The target was the bacterial crossover junction endodeoxyribonuclease RuvC.

Target sequence: MKIIGIDPGFGRMGYAIVEKTGQKEKLIEADCIQTKTGQKHEARLLQLGQSLETIIKKHKPQALAVEKLYFAKNQKTALAVAEARGVVLYLAGFYQLEVLEFSPLEIKMGLTGYGRADKNQIKKMLRLILKNNDLPKLDDATDAIAIALIGLSRAYPHLS

Starting minibinder: SLRGLSPEELAEFIQDNYVLGFDDEDEDEEGDRELERMESKETKDGEIVATLTFTTKKGKRPLTVTIPKDILDQ

Predicted complex (target, then binder):
């Protein structure tokens, strides 16, 4: 079972590919898709979409996990993130990926058992779950790992 | 319900669940910001208007979020 986790963003979008084989959870790849502030808006969306499509075709996940967020009205940043998220959902639909959405609370509770876990507590749990001390340095990529792992556990709720 | 949250808890909810940013900055320039304070009030219609003041590299800057009744009452 292979899942892609997405930390949505316009200038920088985190992604992570995680796989569960039997009882073992494994990090396959995690990084960020980045676009440059000098480019046309539609070209940045195209680059983001093409990069994500390449990742989906390479890894062939069965599901896409993404964070559930609220968008404040009349903010340019919120609009750009929503547009980027739309590209993500379009590709999930095109490749027939199951879409899983999680709130920040659900992610924190699912990984640590504590709804107010900070980033260091989350990272510690990621290292323990994956048995891997070489997590990416960019917070967007580690956030995507967290989202993907919760997606992996919730896609298979009968793990006993 | 979100109505029972302390001011610190409400500020944490907003920062965790809302996409926040300043309209005069590109996403790449929106890096480190630190919440200094939050002020909120409930409207007569049951909404909460929250103003979060951040310390940024450009100084102290406010963002205002209106949380509608249906989100507060979840």
């Amino acid at each position: 079972m292979k899942i892609i986790g997405i930390d949505p963003g316009f200038g920088r979008m985190g992604y992570a590919i995680v796989e569960k084989t039997g009882q073992k959870e494994k990090l396959i790849e995690a990084d960020c898709i980045q676009t440059k502030t000098g480019q046309k808006h539609e070209a940045r969306l195209l680059q983001l979409g093409q990069s994500l499509e390449t990742i989906i075709k390479k890894h062939k996940p069965q599901a896409l996990a993404v964070e559930k967020l609220y968008f404040a009205k009349n903010q340019k940043t919120a609009l750009a993130v929503a547009e980027a998220r739309g590209v993500v959902l379009y590709l999930a639909g095109f490749y027939q990926l199951e879409v899983l959405e999680f709130s920040p609370l659900e992610i924190k509770m699912g990984l640590t058992g504590y709804g107010r876990a900070d980033k260091n507590q989350i990272k510690k749990m990621l290292r323990l779950i994956l048995k891997n001390n070489d997590l990416p340095k960019l917070d967007d990529a580690t956030d995507a790992i967290a989202i993907a792992l919760i997606g992996l556990s919730r896609a298979y709720p009968h793990l006993s | 319900s979100l109505r029972g949250l302390s001011p610190e808890e409400l500020a944490e909810f907003i920062q965790d669940n809302y996409v926040l940013g300043f309209d005069d900055e590109d996403e790449d320039e929106e890096g480190d910001r630190e919440l200094e304070r939050m002020e909120s009030k409930e409207t007569k219609d049951g909404e909460i208007v929250a103003t979060l003041t951040f310390t940024t590299k450009k100084g102290k800057r406010p963002l205002t979020v209106t949380i509608p009744k249906d989100i507060l009452d979840q």

All structures and binding effects below were computed with a model, not measured.

## Candidate 1: F13L and D28W

With F13L and D28W, the binder was predicted to engage RuvC less well, and the starting design remained the parent. Binder F13 had rested against target Y70, while D28 had hydrogen-bonded to target T37 and formed a salt bridge with R44. Tryptophan cannot supply that charge, but the candidate could not be placed reliably, and neither replacement could be blamed alone.

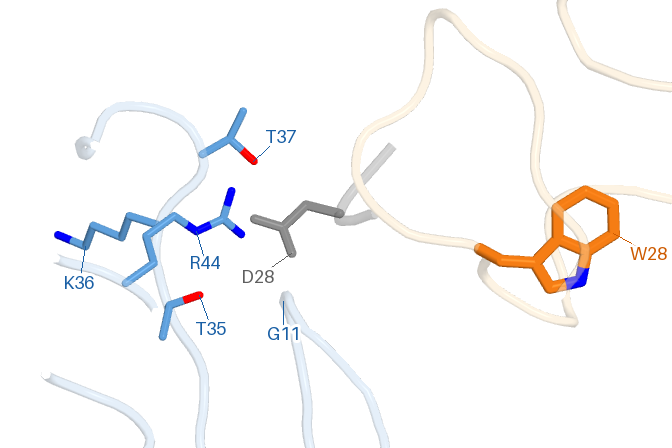
D28W, overlaid on the parent's pose, near target T37 and R44, with the old side chain gray, the new one orange and target residues blue. Dashes in these pictures mark polar contacts in a single prediction; the text counts only contacts that most of the models share.

## Candidate 2: L20M

Next came L20M, which helped predicted binding greatly and became the parent. Binder L20 had only grazed target Q75 and T77, and M20 did much the same, also brushing A72. The larger changes lay elsewhere: the backbone of binder V19 gained a hydrogen bond to target A72, and those of G21 and T64 to Q75. Binder E9 lost its salt bridge to target R116, and Y18 and V19 gave up some packing. Flexible methionine may have let the binder's loop settle differently.

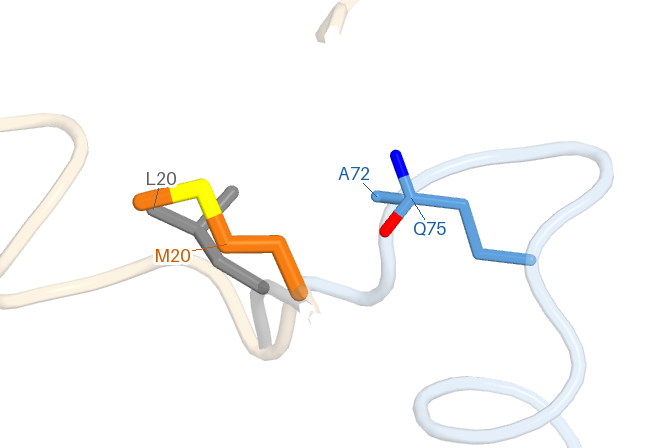
L20M beside target A72 and Q75.

## Candidate 3: L63N

When L63N was introduced, the modelled complex was weaker. Leucine, on the binder's third strand, had lightly contacted target Q75, and asparagine hydrogen-bonded to it. The contacts did not explain the loss, though asparagine generally suits strands less well than leucine.

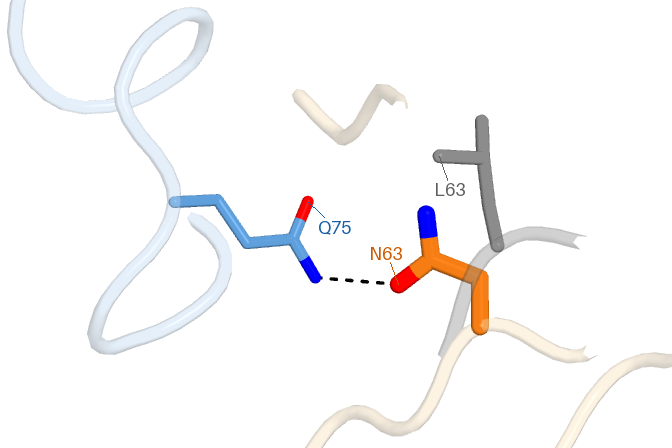
L63N beside target Q75.

## Candidate 4: E27D and E30R

The candidate with E27D and E30R was predicted to be affinity-enhancing and became the parent. Neither binder glutamate had held a consistent contact in the preceding parent. D27 lay against target G9, F10 and V81 and hydrogen-bonded to the backbone of F10 and G11, while R30 only skimmed P8 and T77. Binder D23 also gained packing with target K76, and D26 a salt bridge with R44. A short carboxylate plausibly suited the backbone amides of this glycine-rich target loop, but the replacements were not tested separately.

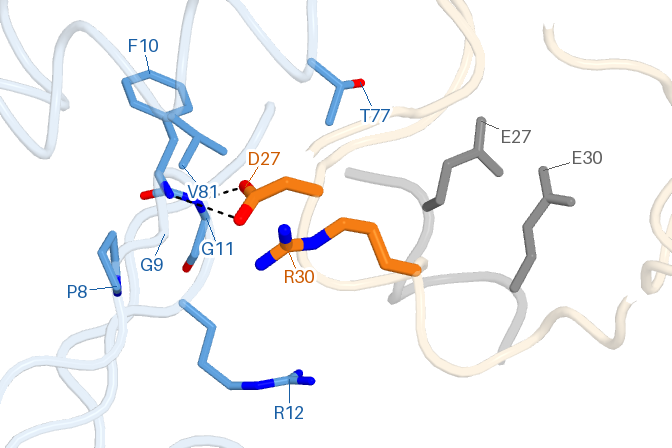
E27D and E30R near target P8 to R12, T77 and V81, with the old binder overlaid on the new pose.

## Candidate 5: Y18I and L63N

When Y18I and L63N were applied together, predicted binding went down. Binder Y18 had lain against target Y70 and F71, whereas isoleucine met Y70 and A72, and binder N17 lost its packing with Y70. N63 again hydrogen-bonded to target Q75. Since L63N had already been unfavorable alone, the cost of losing the aromatic ring was unclear.

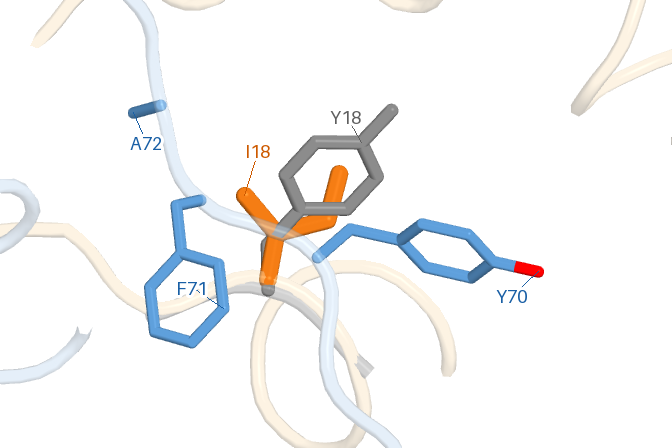
Y18I beside target Y70, F71 and A72.

## Candidate 6: M20L and D27E

According to the model, the reversions M20L and D27E sharply decreased binding. L20 stayed peripheral, and E27 still bonded to the backbone of target F10 and G11. However, binder V19 and F22 lost their backbone hydrogen bonds to target A72 and T77, and D23 its packing with K76. A new salt bridge from binder D28 to target R44 did not compensate, suggesting that the seating of the whole loop mattered more.

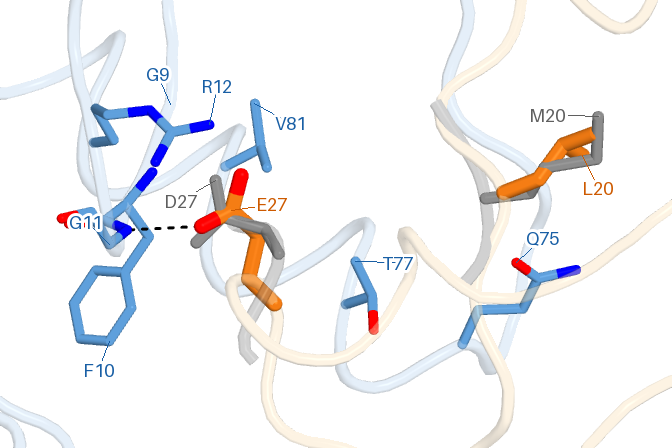
D27E and M20L near target G9 to R12, Q75, T77 and V81.

## Candidate 7: V19D and G21A

Once the binder took on V19D and G21A, its predicted engagement was severely impaired, with no dependable placement on RuvC. Binder V19 had nestled among target L69, F71, A78 and V81, and G21 had bonded through its backbone to Q75. Burying a charge in that hydrophobic pocket was probably costly, though alanine might also have strained the loop.

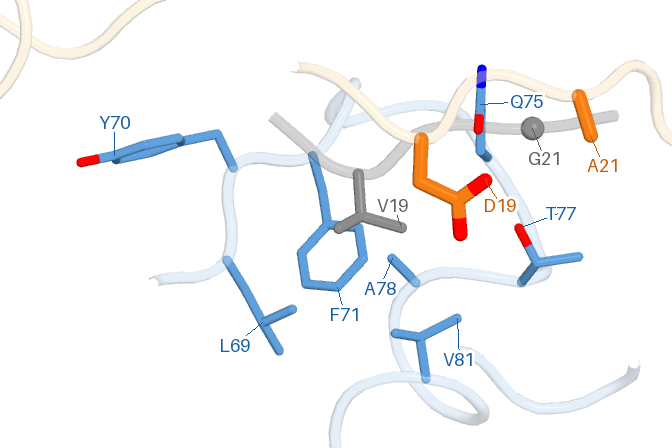
V19D and G21A near target L69 to F71, Q75, T77, A78 and V81.

## Candidate 8: V19F

Then came V19F, which hurt predicted binding badly. The model could not settle on a complex, so hydrophobicity alone was apparently insufficient. Valine had occupied the pocket while its backbone paired with target Y70 and A72, and a phenyl ring was probably too bulky to allow both.

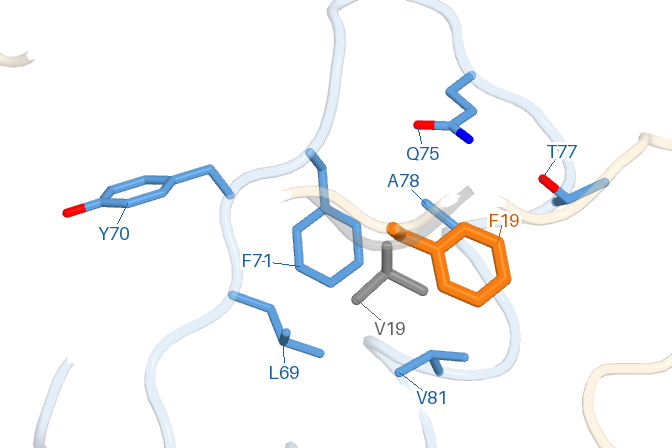
V19F near target L69, F71, A78 and V81.

## Candidate 9: E12Y and V19T

When E12Y and V19T were introduced, the complex was predicted to be much weaker, and its geometry was uncertain. Tyrosine removed the charge with which E12, in the binder's first helix, had paired with target R116. Threonine kept valine's shape but offered a hydroxyl to a nonpolar pocket. Either could have been responsible.

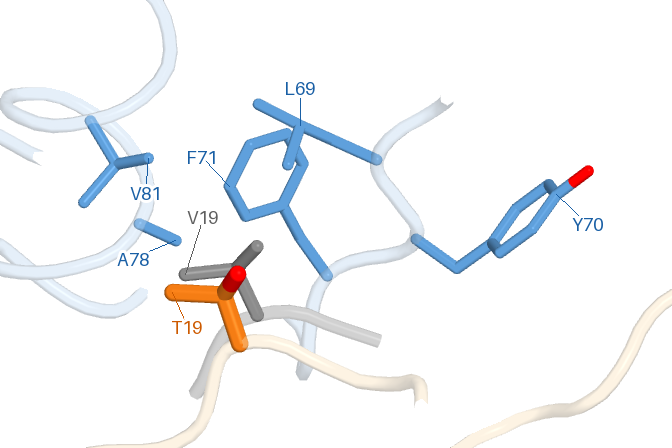
V19T near target L69, F71, A78 and V81.

## Candidate 10: E25D

The E25D candidate was modelled as strongly affinity-lowering. Binder E25 had hydrogen-bonded through its backbone to target T77, while D25 kept no lasting contact, and binder D27 lost its bond to the backbone of target F10. The charge was unchanged, so the shorter side chain may have altered the loop's preferred shape.

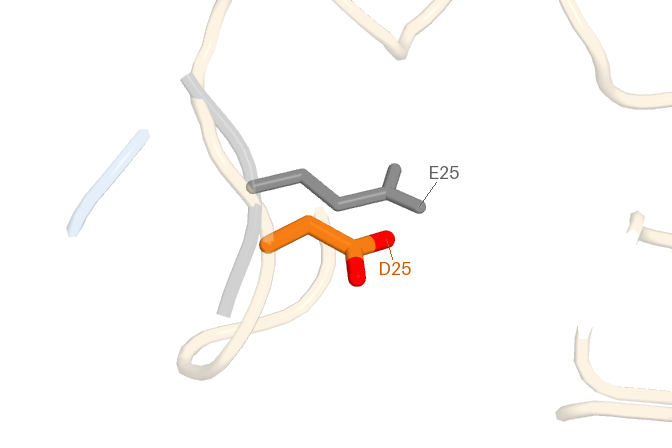
E25D, with no target residue close enough to be drawn.

## Candidate 11: D23L

With D23L applied, expected binding fell steeply, and no trustworthy binding mode emerged. Binder D23 had leaned on target K76 and hydrogen-bonded to its backbone. Aspartate is well suited to capping exposed amides near the start of a helix, and leucine's inability to do so was a likely cause.

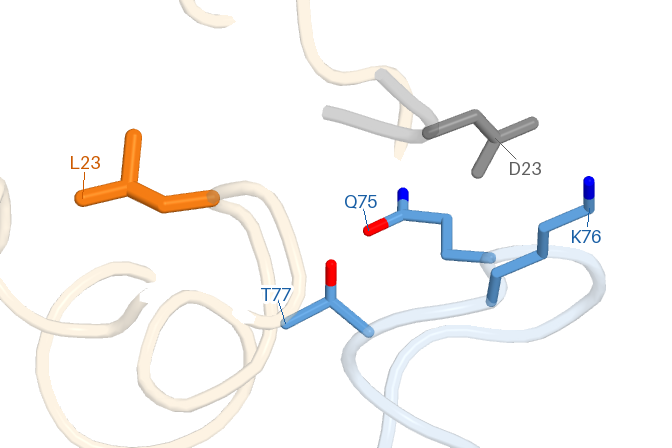
D23L, overlaid on the parent's pose, near target Q75, K76 and T77.

## Candidate 12: Y18F

The model indicated that Y18F decreased binding. Binder F18 kept the contact with target Y70 but lost the one with F71. Only a hydroxyl had been removed, so that group may have extended the contact surface or helped position the ring.

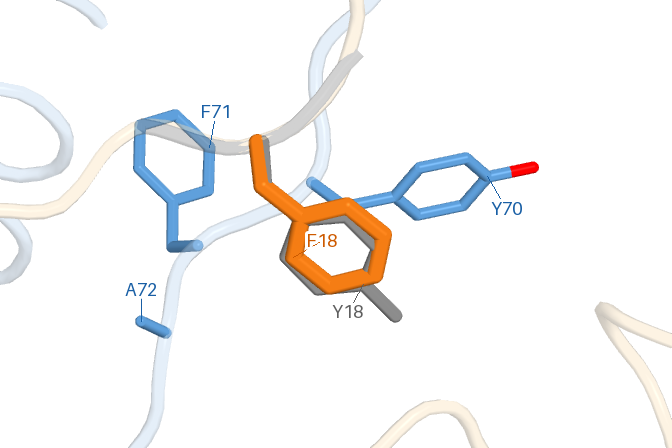
Y18F beside target Y70, F71 and A72.

## Candidate 13: D16T

After the binder took on D16T, its predicted engagement was greatly impaired. D16, in the binder's first helix, had formed a salt bridge with target K108, whereas threonine lay against P104. Binder E9 regained its pairing with target R116, but F22 lost its bond to T77, and D26 its bonds to T37 and R44. The D16 salt bridge may therefore have helped orient the whole binder.

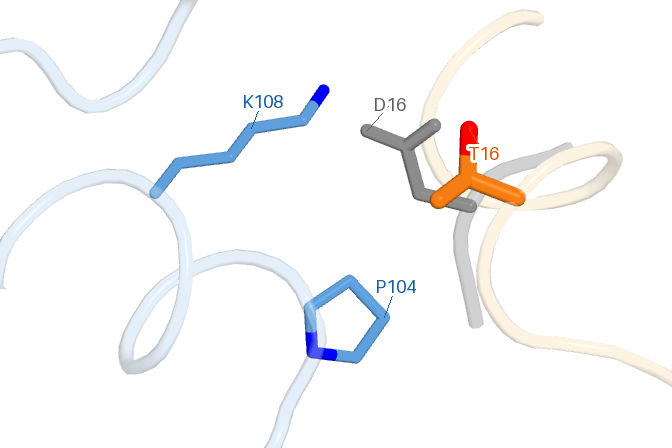
D16T beside target P104 and K108.

## Candidate 14: E8L and Q74H

The next pair, E8L and Q74H, hurt predicted binding. Binder position 8 had no stable target contact with either side chain. The binder's terminal Q74 had brushed target Y70, and histidine lost that touch. Such small contact changes did little to explain the result.

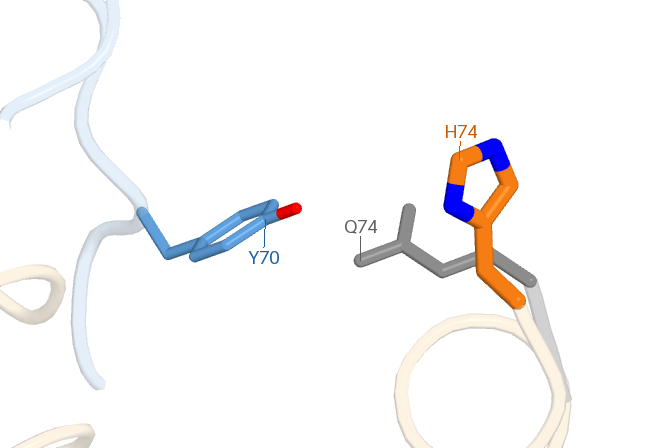
Q74H near target Y70.

## Candidate 15: V19Q

When V19Q was introduced, the computed complex was far weaker and could not be positioned with confidence. Glutamine was longer and more polar than the valine that had sat among target L69, F71, A78 and V81. Like the earlier replacements here, it pointed to a pocket needing something both compact and nonpolar.

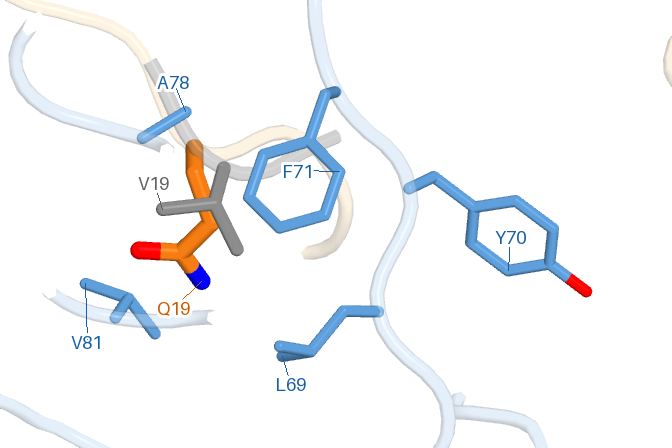
V19Q near target L69, F71, A78 and V81.

## Candidate 16: Y18F and T64K

The candidate carrying Y18F and T64K was predicted to be affinity-lowering. Binder F18 again lost target F71. K64 kept T64's hydrogen bond to target Q75, understandably, since it came from the backbone. Y18F alone could have accounted for the decline.

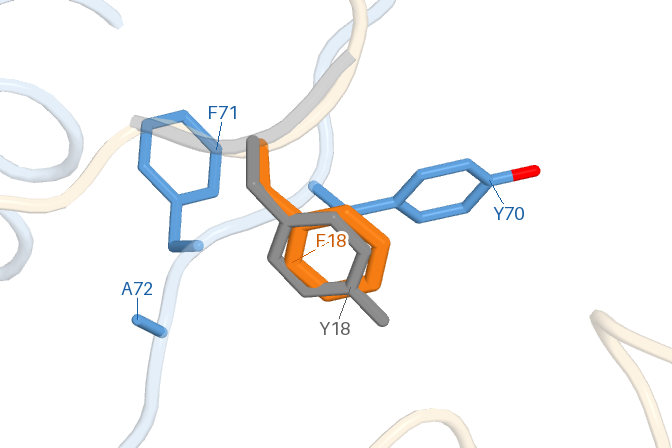
Y18F next to target Y70, F71 and A72.

## Candidate 17: Y18F and D26N

When Y18F and D26N were applied, modelled binding went down. Binder F18 once more missed target F71. Neutral N26 still touched target T37 but lost D26's hydrogen bond to it and the salt bridge with R44, while binder R30 gained a salt bridge with target D140. With Y18F present, the effect of D26N remained unresolved.

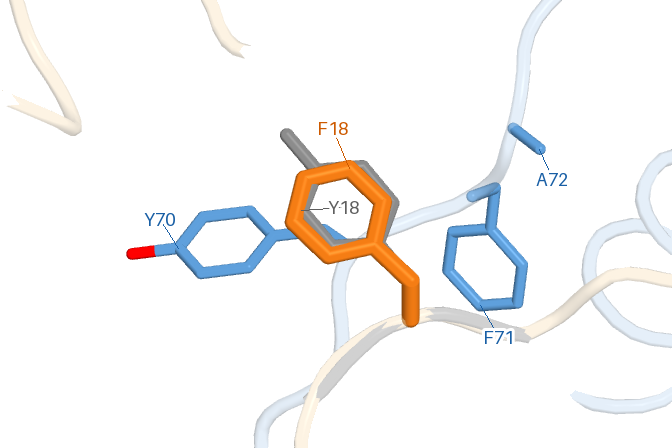
Y18F near target Y70, F71 and A72.

## Candidate 18: D28T

According to the model, D28T increased binding, and it was kept. In the parent, binder D28 had rested against target R12 and bonded to it through its backbone, without pairing with R44. Threonine gave up that bond but fitted against both G11 and R12. Its compact, branched side chain may have suited this loop better than another charge in an already acidic stretch.

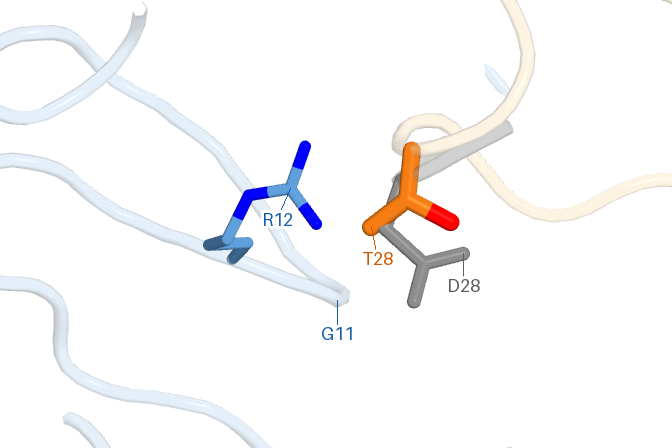
D28T beside target G11 and R12.

## What the predictions favored

The best design carried L20M, E27D, D28T and E30R, and was predicted to bind far better than the start, with a confidently modelled interface.

Final sequence: SLRGLSPEELAEFIQDNYVMGFDDEDDTERGDRELERMESKETKDGEIVATLTFTTKKGKRPLTVTIPKDILDQ

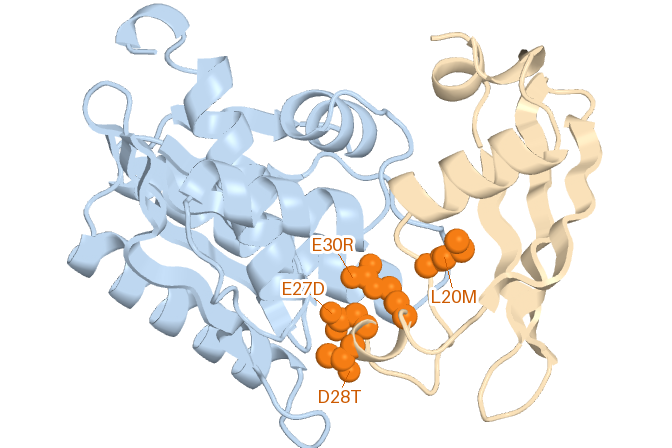
The final complex, with the target pale blue, the binder pale orange and side chains that differ from the start as orange spheres.

The predictions favored valine at binder position 19, filling the pocket of target L69, F71, A78 and V81, with its backbone paired to Y70 and A72. Beside it they favored tyrosine at 18, against target Y70 and F71, and methionine at 20, apparently for its effect on the loop.

Acidic binder residues held the flanks: D16 at target K108, D23 at the K76 backbone and D27 at the F10 and G11 backbone. Binder E12 and D26 paired with target R116 and R44, though neither was tested alone. Glutamate was preferred over aspartate at binder position 25, and threonine over aspartate at 28.

The predictions argued against bulky or polar residues at binder position 19, removing the carboxylates at 16 or 23, and trimming Y18 or E25. They also disfavored asparagine at 63, despite its added hydrogen bond.